# Designing a minibinder for a bacterial response regulator

A phenylalanine sits in the middle of this site, its ring offered from a short helix and flanked by charged side chains. The target is a response regulator from Gammaproteobacteria, and the binder is a helical protein of 91 residues. All structures and outcomes here are computed, with nothing measured in a lab.

Target sequence: MESQKRILAIDDEEGVRNAFILALEDTDYTVETVSTGEEGLEKAAANTPDLVFLDLHMPGIGGIETLYRLQKDWPQVPVYIVTAFHERYFKELEQAVADGLSFELIRKPAEAELICAVVRGTLETVARDDTP

Starting binder: SEDEEERKEIRRRILEEAVEELAEEGDPEVVEFLRDNEEVQKIIEAVVNGDSDDFLAVARQYADEEGDPDVTDILMIIYLILYQAVVKALQ

Modelled complex:
């Protein structure tokens, strides 16, 4: 009836996860947040998201490996990297581009208005598709 | 080589189109930097040559001269957007 679009936010900081929930609370999107890349990949395998917000600086496998696995298993799912940029990640992201991965970039902090605009711009305007 | 120069020219043309698109639809922070044609050309040449270490050195120096450490992050984002455009166009 309303949109059944699923948004997955992967970030190890509780305040950031809460910010995604609050930014989208008045929408019909299903918003899930997880604190690790491993948990994010489990959620994606259980119910494929329509959009992923991904932090790079996380314990465990971290954001770069999570990006590679998302792009391998769900290459159609847009990934928005939301991070406080460091030069180390620049080189890893440059390599990911060379390997053929695709992603968008947002600097932290991501304001609620930007989060909403990104989600709506990505999910509501994609309806016109030339492929079946 | 001559073939290498031709491939660089193709990449440069792809990048110039990508910059125009980014200027129309990019975030305000990014669009502001795209108005400086001299800096845009430096970024284009860095992507064309695949020399991201030289790019980082130039970006850090430019950020220091501007007195704004966020400039380096913005320039790295522009580099990665443009690099993705080249890789996608050449697949």

That phenylalanine is the target's F90. Helix 4 of the binder lies against it and its neighbors E87 and K91, while helix 5 runs past F85, F90, E94 and V97 and reaches the strand carrying L105 and R107. Each design mutates the reference, meaning the best binder so far, and is compared with it. Mutated positions always belong to the binder.

1. D70E, D73P and M76L, all in helix 5, are predicted to weaken binding greatly. Originally D70 pairs with the target's R107, D73 touches F85, and M76 lies across F85, E87 and F90. The mutant cannot be placed reliably, so its contacts are unknown. Proline disrupts helices, which makes D73P a natural suspect.

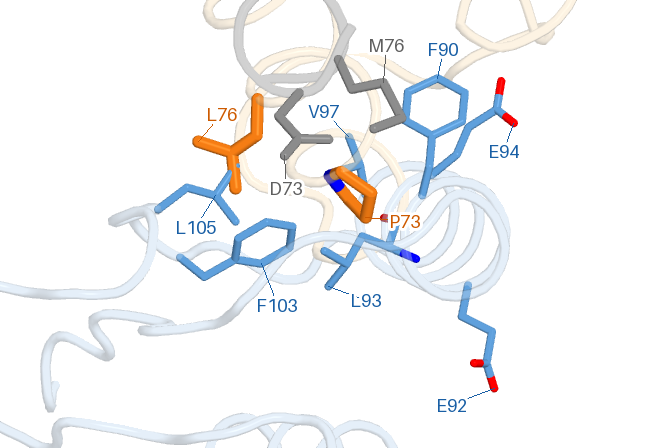
M76L and D73P laid onto the earlier pose near target F90, L93 and E94, with old side chains gray, new ones orange and target residues blue. Only one of the repeated predictions is pictured each time, with dashes for its possible hydrogen bonds; the text goes by what most predictions agree on, which may be fewer bonds.

2. With F55Y, Y83H and V87D, the modelled interface deteriorates sharply. Y55 only grazes the target's F90, the smaller H83 keeps V97 but gives up E94 and A98, and D87 retains little of valine's contact with V97. Each mutation adds polarity beside nonpolar surface, a plausible shared cause.

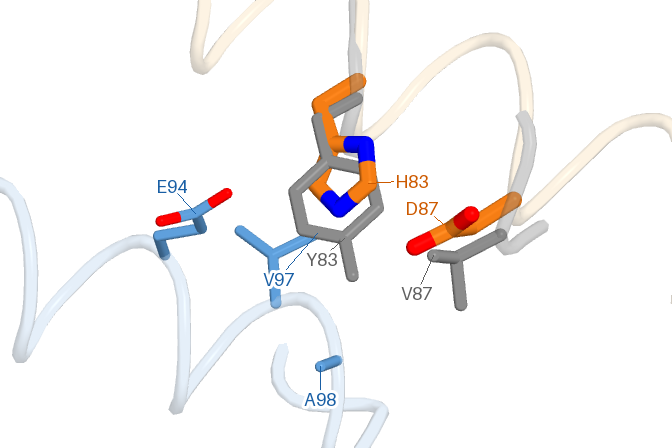
Y83H and V87D beside target E94, V97 and A98.

3. L15A, D73S and I81K are predicted to strengthen binding, and this design becomes the reference. S73 keeps the contact with the target's F85 and adds a hydrogen bond to R107. K81 forms a salt bridge with E104, where isoleucine had no lasting partner. These gains may outweigh the loss of D70's salt bridge to R107. Position 15 stays out of contact.

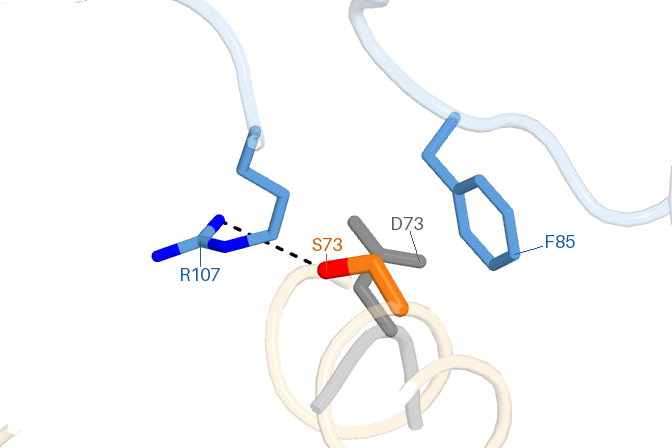
D73S with target F85 and R107.

4. D53N and Y79W weaken predicted binding. Position 53 trades its salt bridge with the target's K91 for a hydrogen bond. W79 still rests against F90 but lacks tyrosine's hydrogen bond to E94. That bond comes and goes in other designs, so the lost charge pair may matter more.

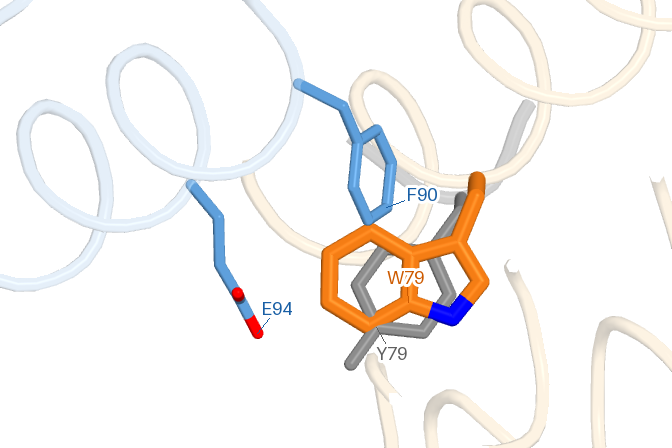
Y79W next to target F90 and E94.

5. The pair E29T and I74V leaves the modelled interface about as good as before, so the reference stays. T29, in helix 2, hydrogen-bonds to the target's R107 in place of a salt bridge, and V74 touches R107 as isoleucine did. The binder's D27 picks up a salt bridge to that arginine, perhaps compensating.

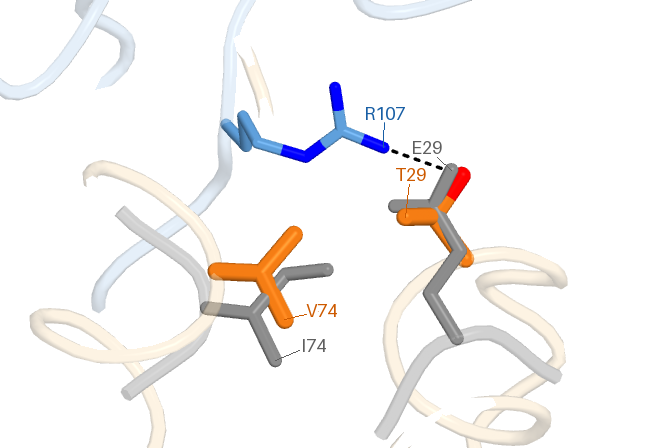
E29T and I74V around target R107.

6. Combining I74V with Q91H makes no appreciable difference to predicted binding, and neither is kept. Valine again preserves the contact with the target's R107. The binder's Q91, in a loop, only brushes G100, so little is lost when histidine finds no partner.

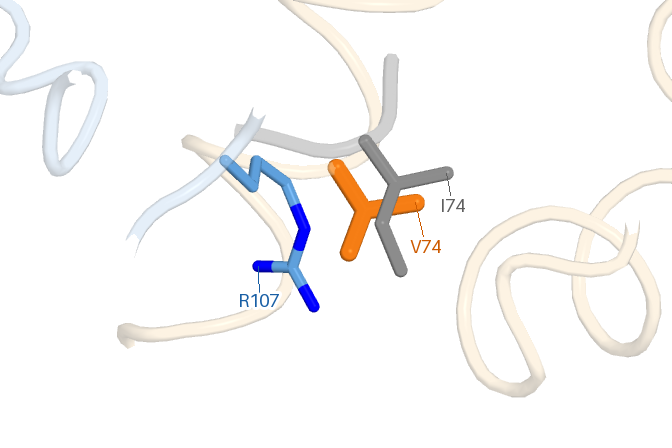
I74V beside target R107.

7. R60M with Y83W also leaves predicted binding essentially unchanged and is set aside. M60 lies against the target's E87 without arginine's salt bridge. W83 covers E94, V97 and A98 like tyrosine, and adds a hydrogen bond to the E94 backbone. Either both swaps are tolerated or their effects cancel.

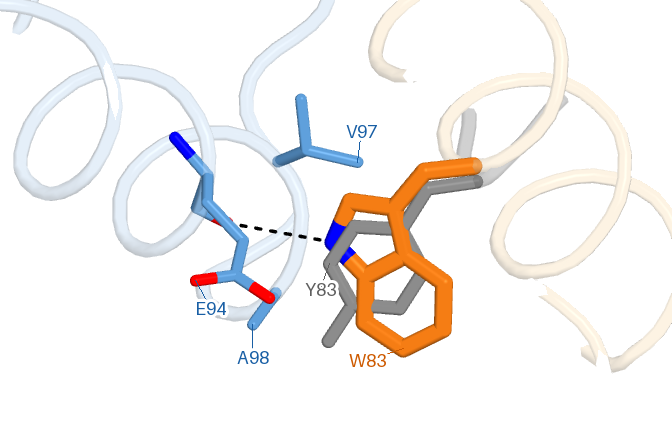
Y83W against target E94, V97 and A98.

8. With V58A and D70E, the modelled interface improves, giving a new reference. D70 hardly reaches the target's R107, whereas glutamate, one carbon longer, forms a salt bridge. The binder's D27 also pairs with R107, and K81 gains a hydrogen bond to the L105 backbone. Glutamate's reach is the likeliest explanation, though V58A, outside the interface, could act indirectly. D70E's presence in design 1 suggests that its companions did the damage there.

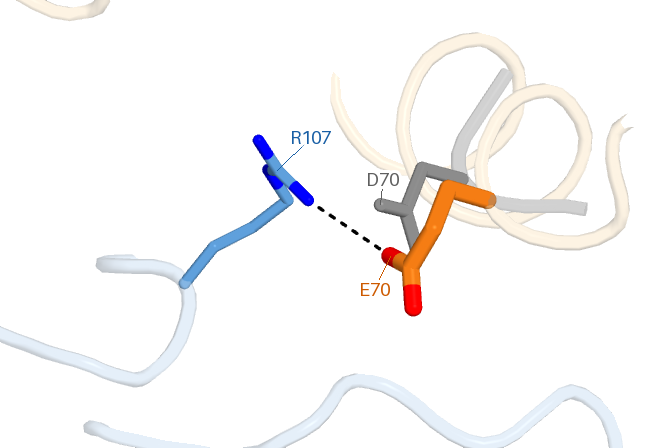
D70E with target R107.

9. L56V, S73E and Y79A bring a large drop in predicted binding. E73 gains a salt bridge to the target's R107, which serine now only brushes. However, V56 scarcely reaches F90, A79 leaves it entirely, and the binder's S52 loses its hold on F90 and K91. An extra charge pair apparently cannot make up for uncovering the ring.

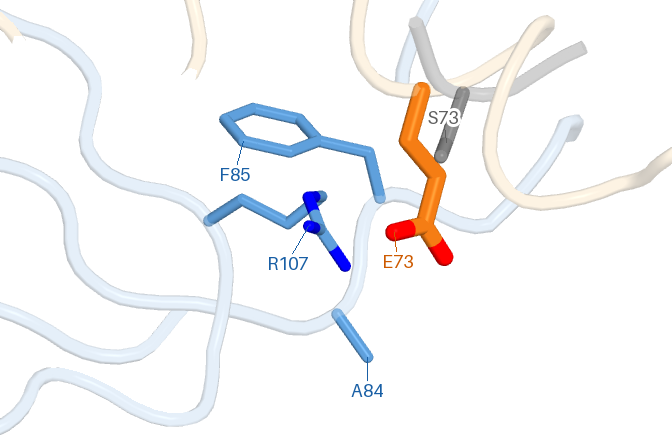
S73E near target A84, F85 and R107.

10. Under F55K and R60W, the modelled interface deteriorates badly. K55 loses phenylalanine's contact with the target's F90. W60 touches E87 and F90 but forms no salt bridge. Since design 7 tolerates losing that bridge, the missing ring at 55 or the new bulk at 60 is the likelier cause.

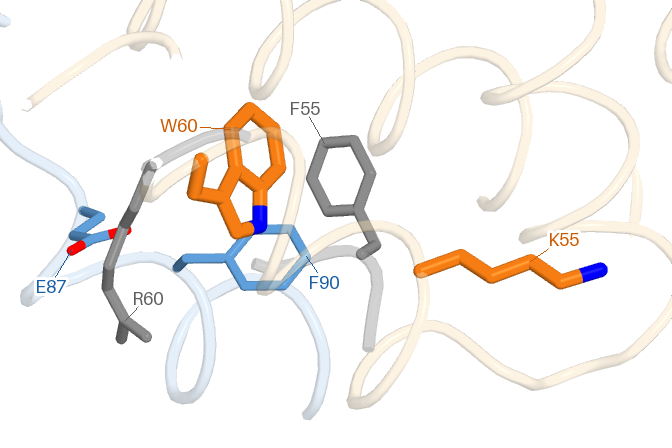
F55K and R60W with target E87 and F90.

11. E16M, V48A and L75A have little net effect on predicted binding, and the reference is retained. These positions, in helices 1, 3 and 5, make no sustained contact with the target before or after mutation, which fits the result.

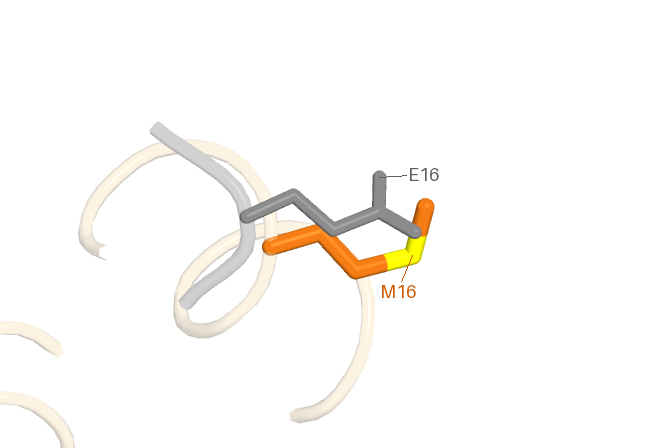
E16M, with no target residue close enough to draw.

12. I77E, K81V and V87F are predicted to weaken binding severely. E77 pairs with the target's R107 but abandons isoleucine's contact with F85, and V81 loses lysine's hold on L105. F87 extends from V97 to A98, yet any benefit seems swamped by the losses farther back along helix 5.

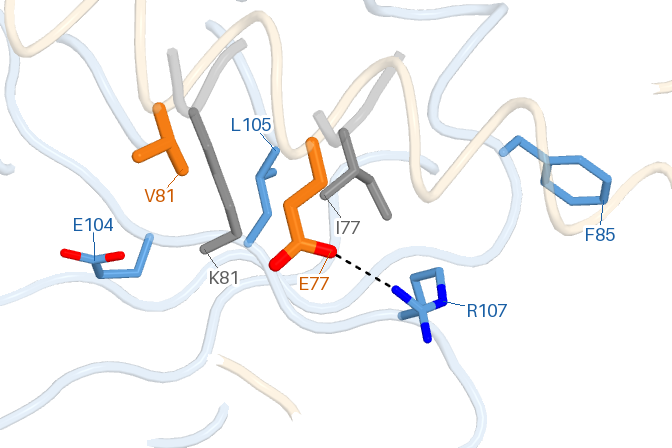
I77E and K81V near target F85, E104, L105 and R107.

13. K81S plus Q84I gives weaker predicted binding. The short serine hardly reaches the target's L105, and isoleucine touches V97 and F103 but cannot make glutamine's hydrogen bond to the F103 backbone. Both bonds to the strand's backbone disappear, suggesting that it favors long polar partners.

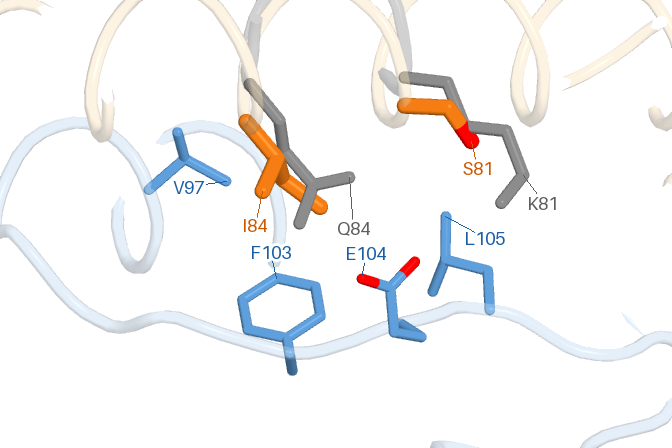
K81S and Q84I alongside target V97, F103, E104 and L105.

14. The modelled interface with E29R, F55L and I77N deteriorates steeply. R29 puts a positive charge where glutamate paired with the target's R107, and loses that contact. L55 falls short of F90 despite being hydrophobic, and N77 exchanges F85 and R107 for L105. Any of these could contribute.

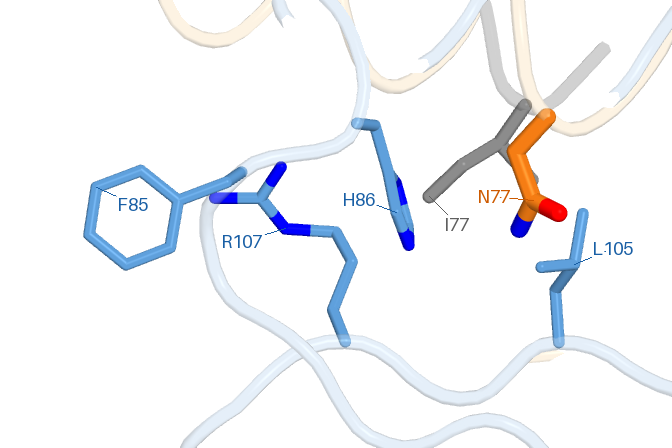
I77N among target F85, H86, L105 and R107.

15. I77V and L80F are predicted to weaken binding. V77 keeps the target's R107, and F80 keeps F90, L93, E94 and L105, but both let go of F85. Although the side chains remain hydrophobic, their shapes appear to fit this patch less well.

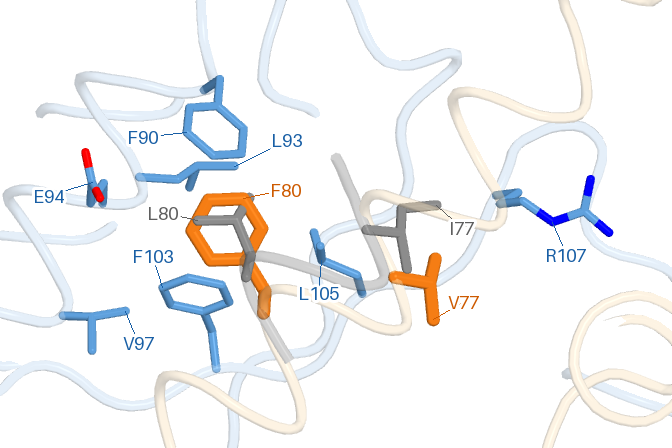
I77V and L80F with target F90, L93, E94, L105 and R107.

16. S52P and L56F, both in helix 4, cause a major loss of predicted binding. Proline still touches the target's F90 but lacks the hydroxyl that bonds to K91 and E94. F56 contacts E87 instead of leucine's partners, F90 and K91, so the larger side chain may not fit beside the ring.

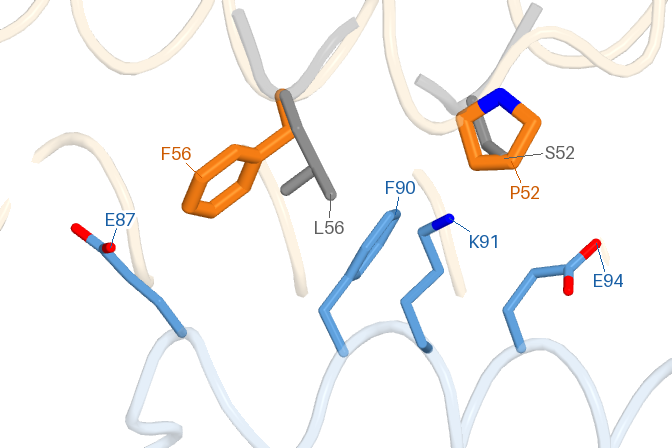
S52P and L56F around target E87, F90, K91 and E94.

17. With S73K, L80F and Y83H, the modelled interface deteriorates. K73 reaches the backbone of the target's K108, but brings positive charge beside R107, and the binder's E70 loses its salt bridge there. F80 spreads to V97 and F103 while again missing F85. H83 gives up E94 and A98, as in design 2.

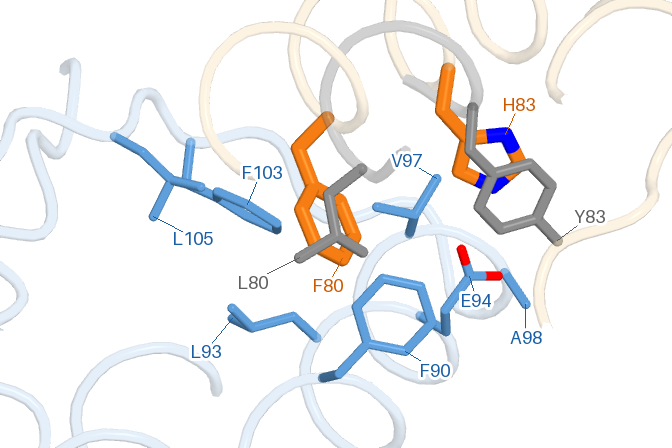
L80F and Y83H facing target F90, E94, V97, A98 and F103.

18. I77S, K81R and Q84N are predicted to weaken binding drastically. S77 touches the target's F85 but loses R107, and R81 pairs with E104 instead of holding L105. N84 preserves glutamine's contacts with V97 and F103, which points toward the other mutations, perhaps especially the loss of hydrophobic bulk at 77.

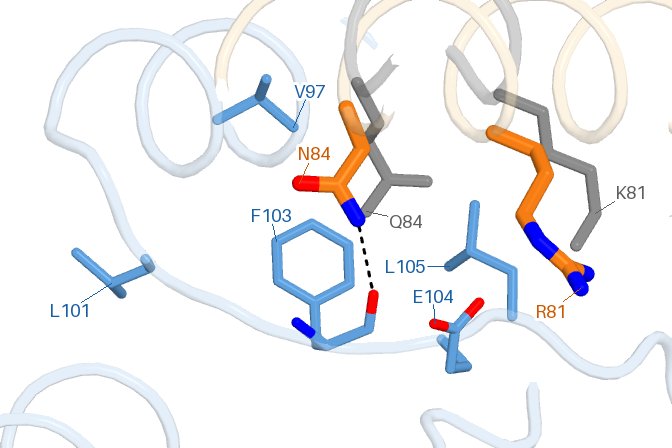
K81R and Q84N near target V97, F103, E104 and L105.

19. Predicted binding declines with D27I, S73N and M76F. I27, in a loop, exchanges a salt bridge with the target's R107 for contact with L114. N73 settles against F85 and R107, and F76 keeps methionine's partners. The binder's I77 loses R107 and K81 loses its bond to L105, but the contacts single out no clear cause.

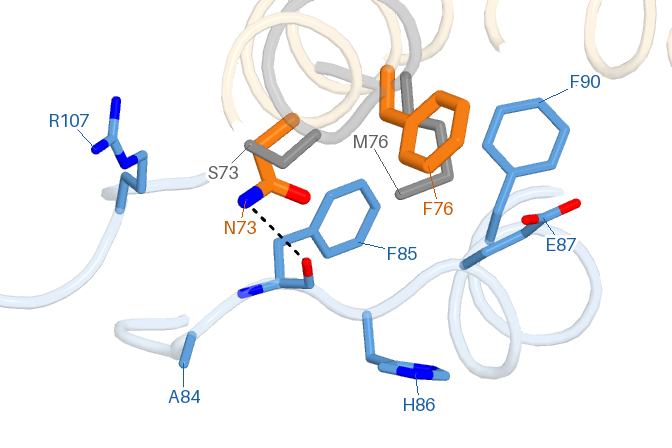
S73N and M76F with target F85, E87, F90 and R107.

The best binder overall is design 8, which carries L15A, V58A, D70E, D73S and I81K. Its interface is modelled with confidence, and it is predicted to bind more strongly than the starting design.

Final binder: SEDEEERKEIRRRIAEEAVEELAEEGDPEVVEFLRDNEEVQKIIEAVVNGDSDDFLAAARQYADEEGDPEVTSILMIIYLKLYQAVVKALQ

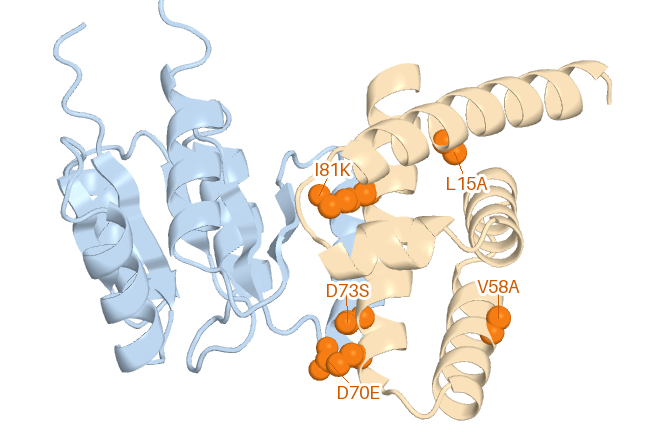
The final complex, with the target pale blue, the binder pale orange and side chains that differ from the start as orange spheres.

Because the mutations come in groups, preferences at single positions are inferences. The predictions favor a closely fitted hydrophobic center, with the binder's F55, L56, M76, I77, Y79 and L80 covering the target's F90 and F85. Beyond it, a large aromatic at 83, tyrosine or tryptophan, and valine at 87 suit the target's V97 and A98.

Around that center, the predictions favor polar side chains with the right reach. On the binder, S52 and D53 serve the target's K91, while K81 and Q84 bond to the backbone of L105 and F103. The target's R107 suits acidic partners, notably glutamate at 70, with a small serine at 73. They disfavor proline in the contacting helices, positive charge near R107, and side chains that are smaller, more polar or differently shaped at 55, 56, 77 and 80, even when a new salt bridge comes with the change.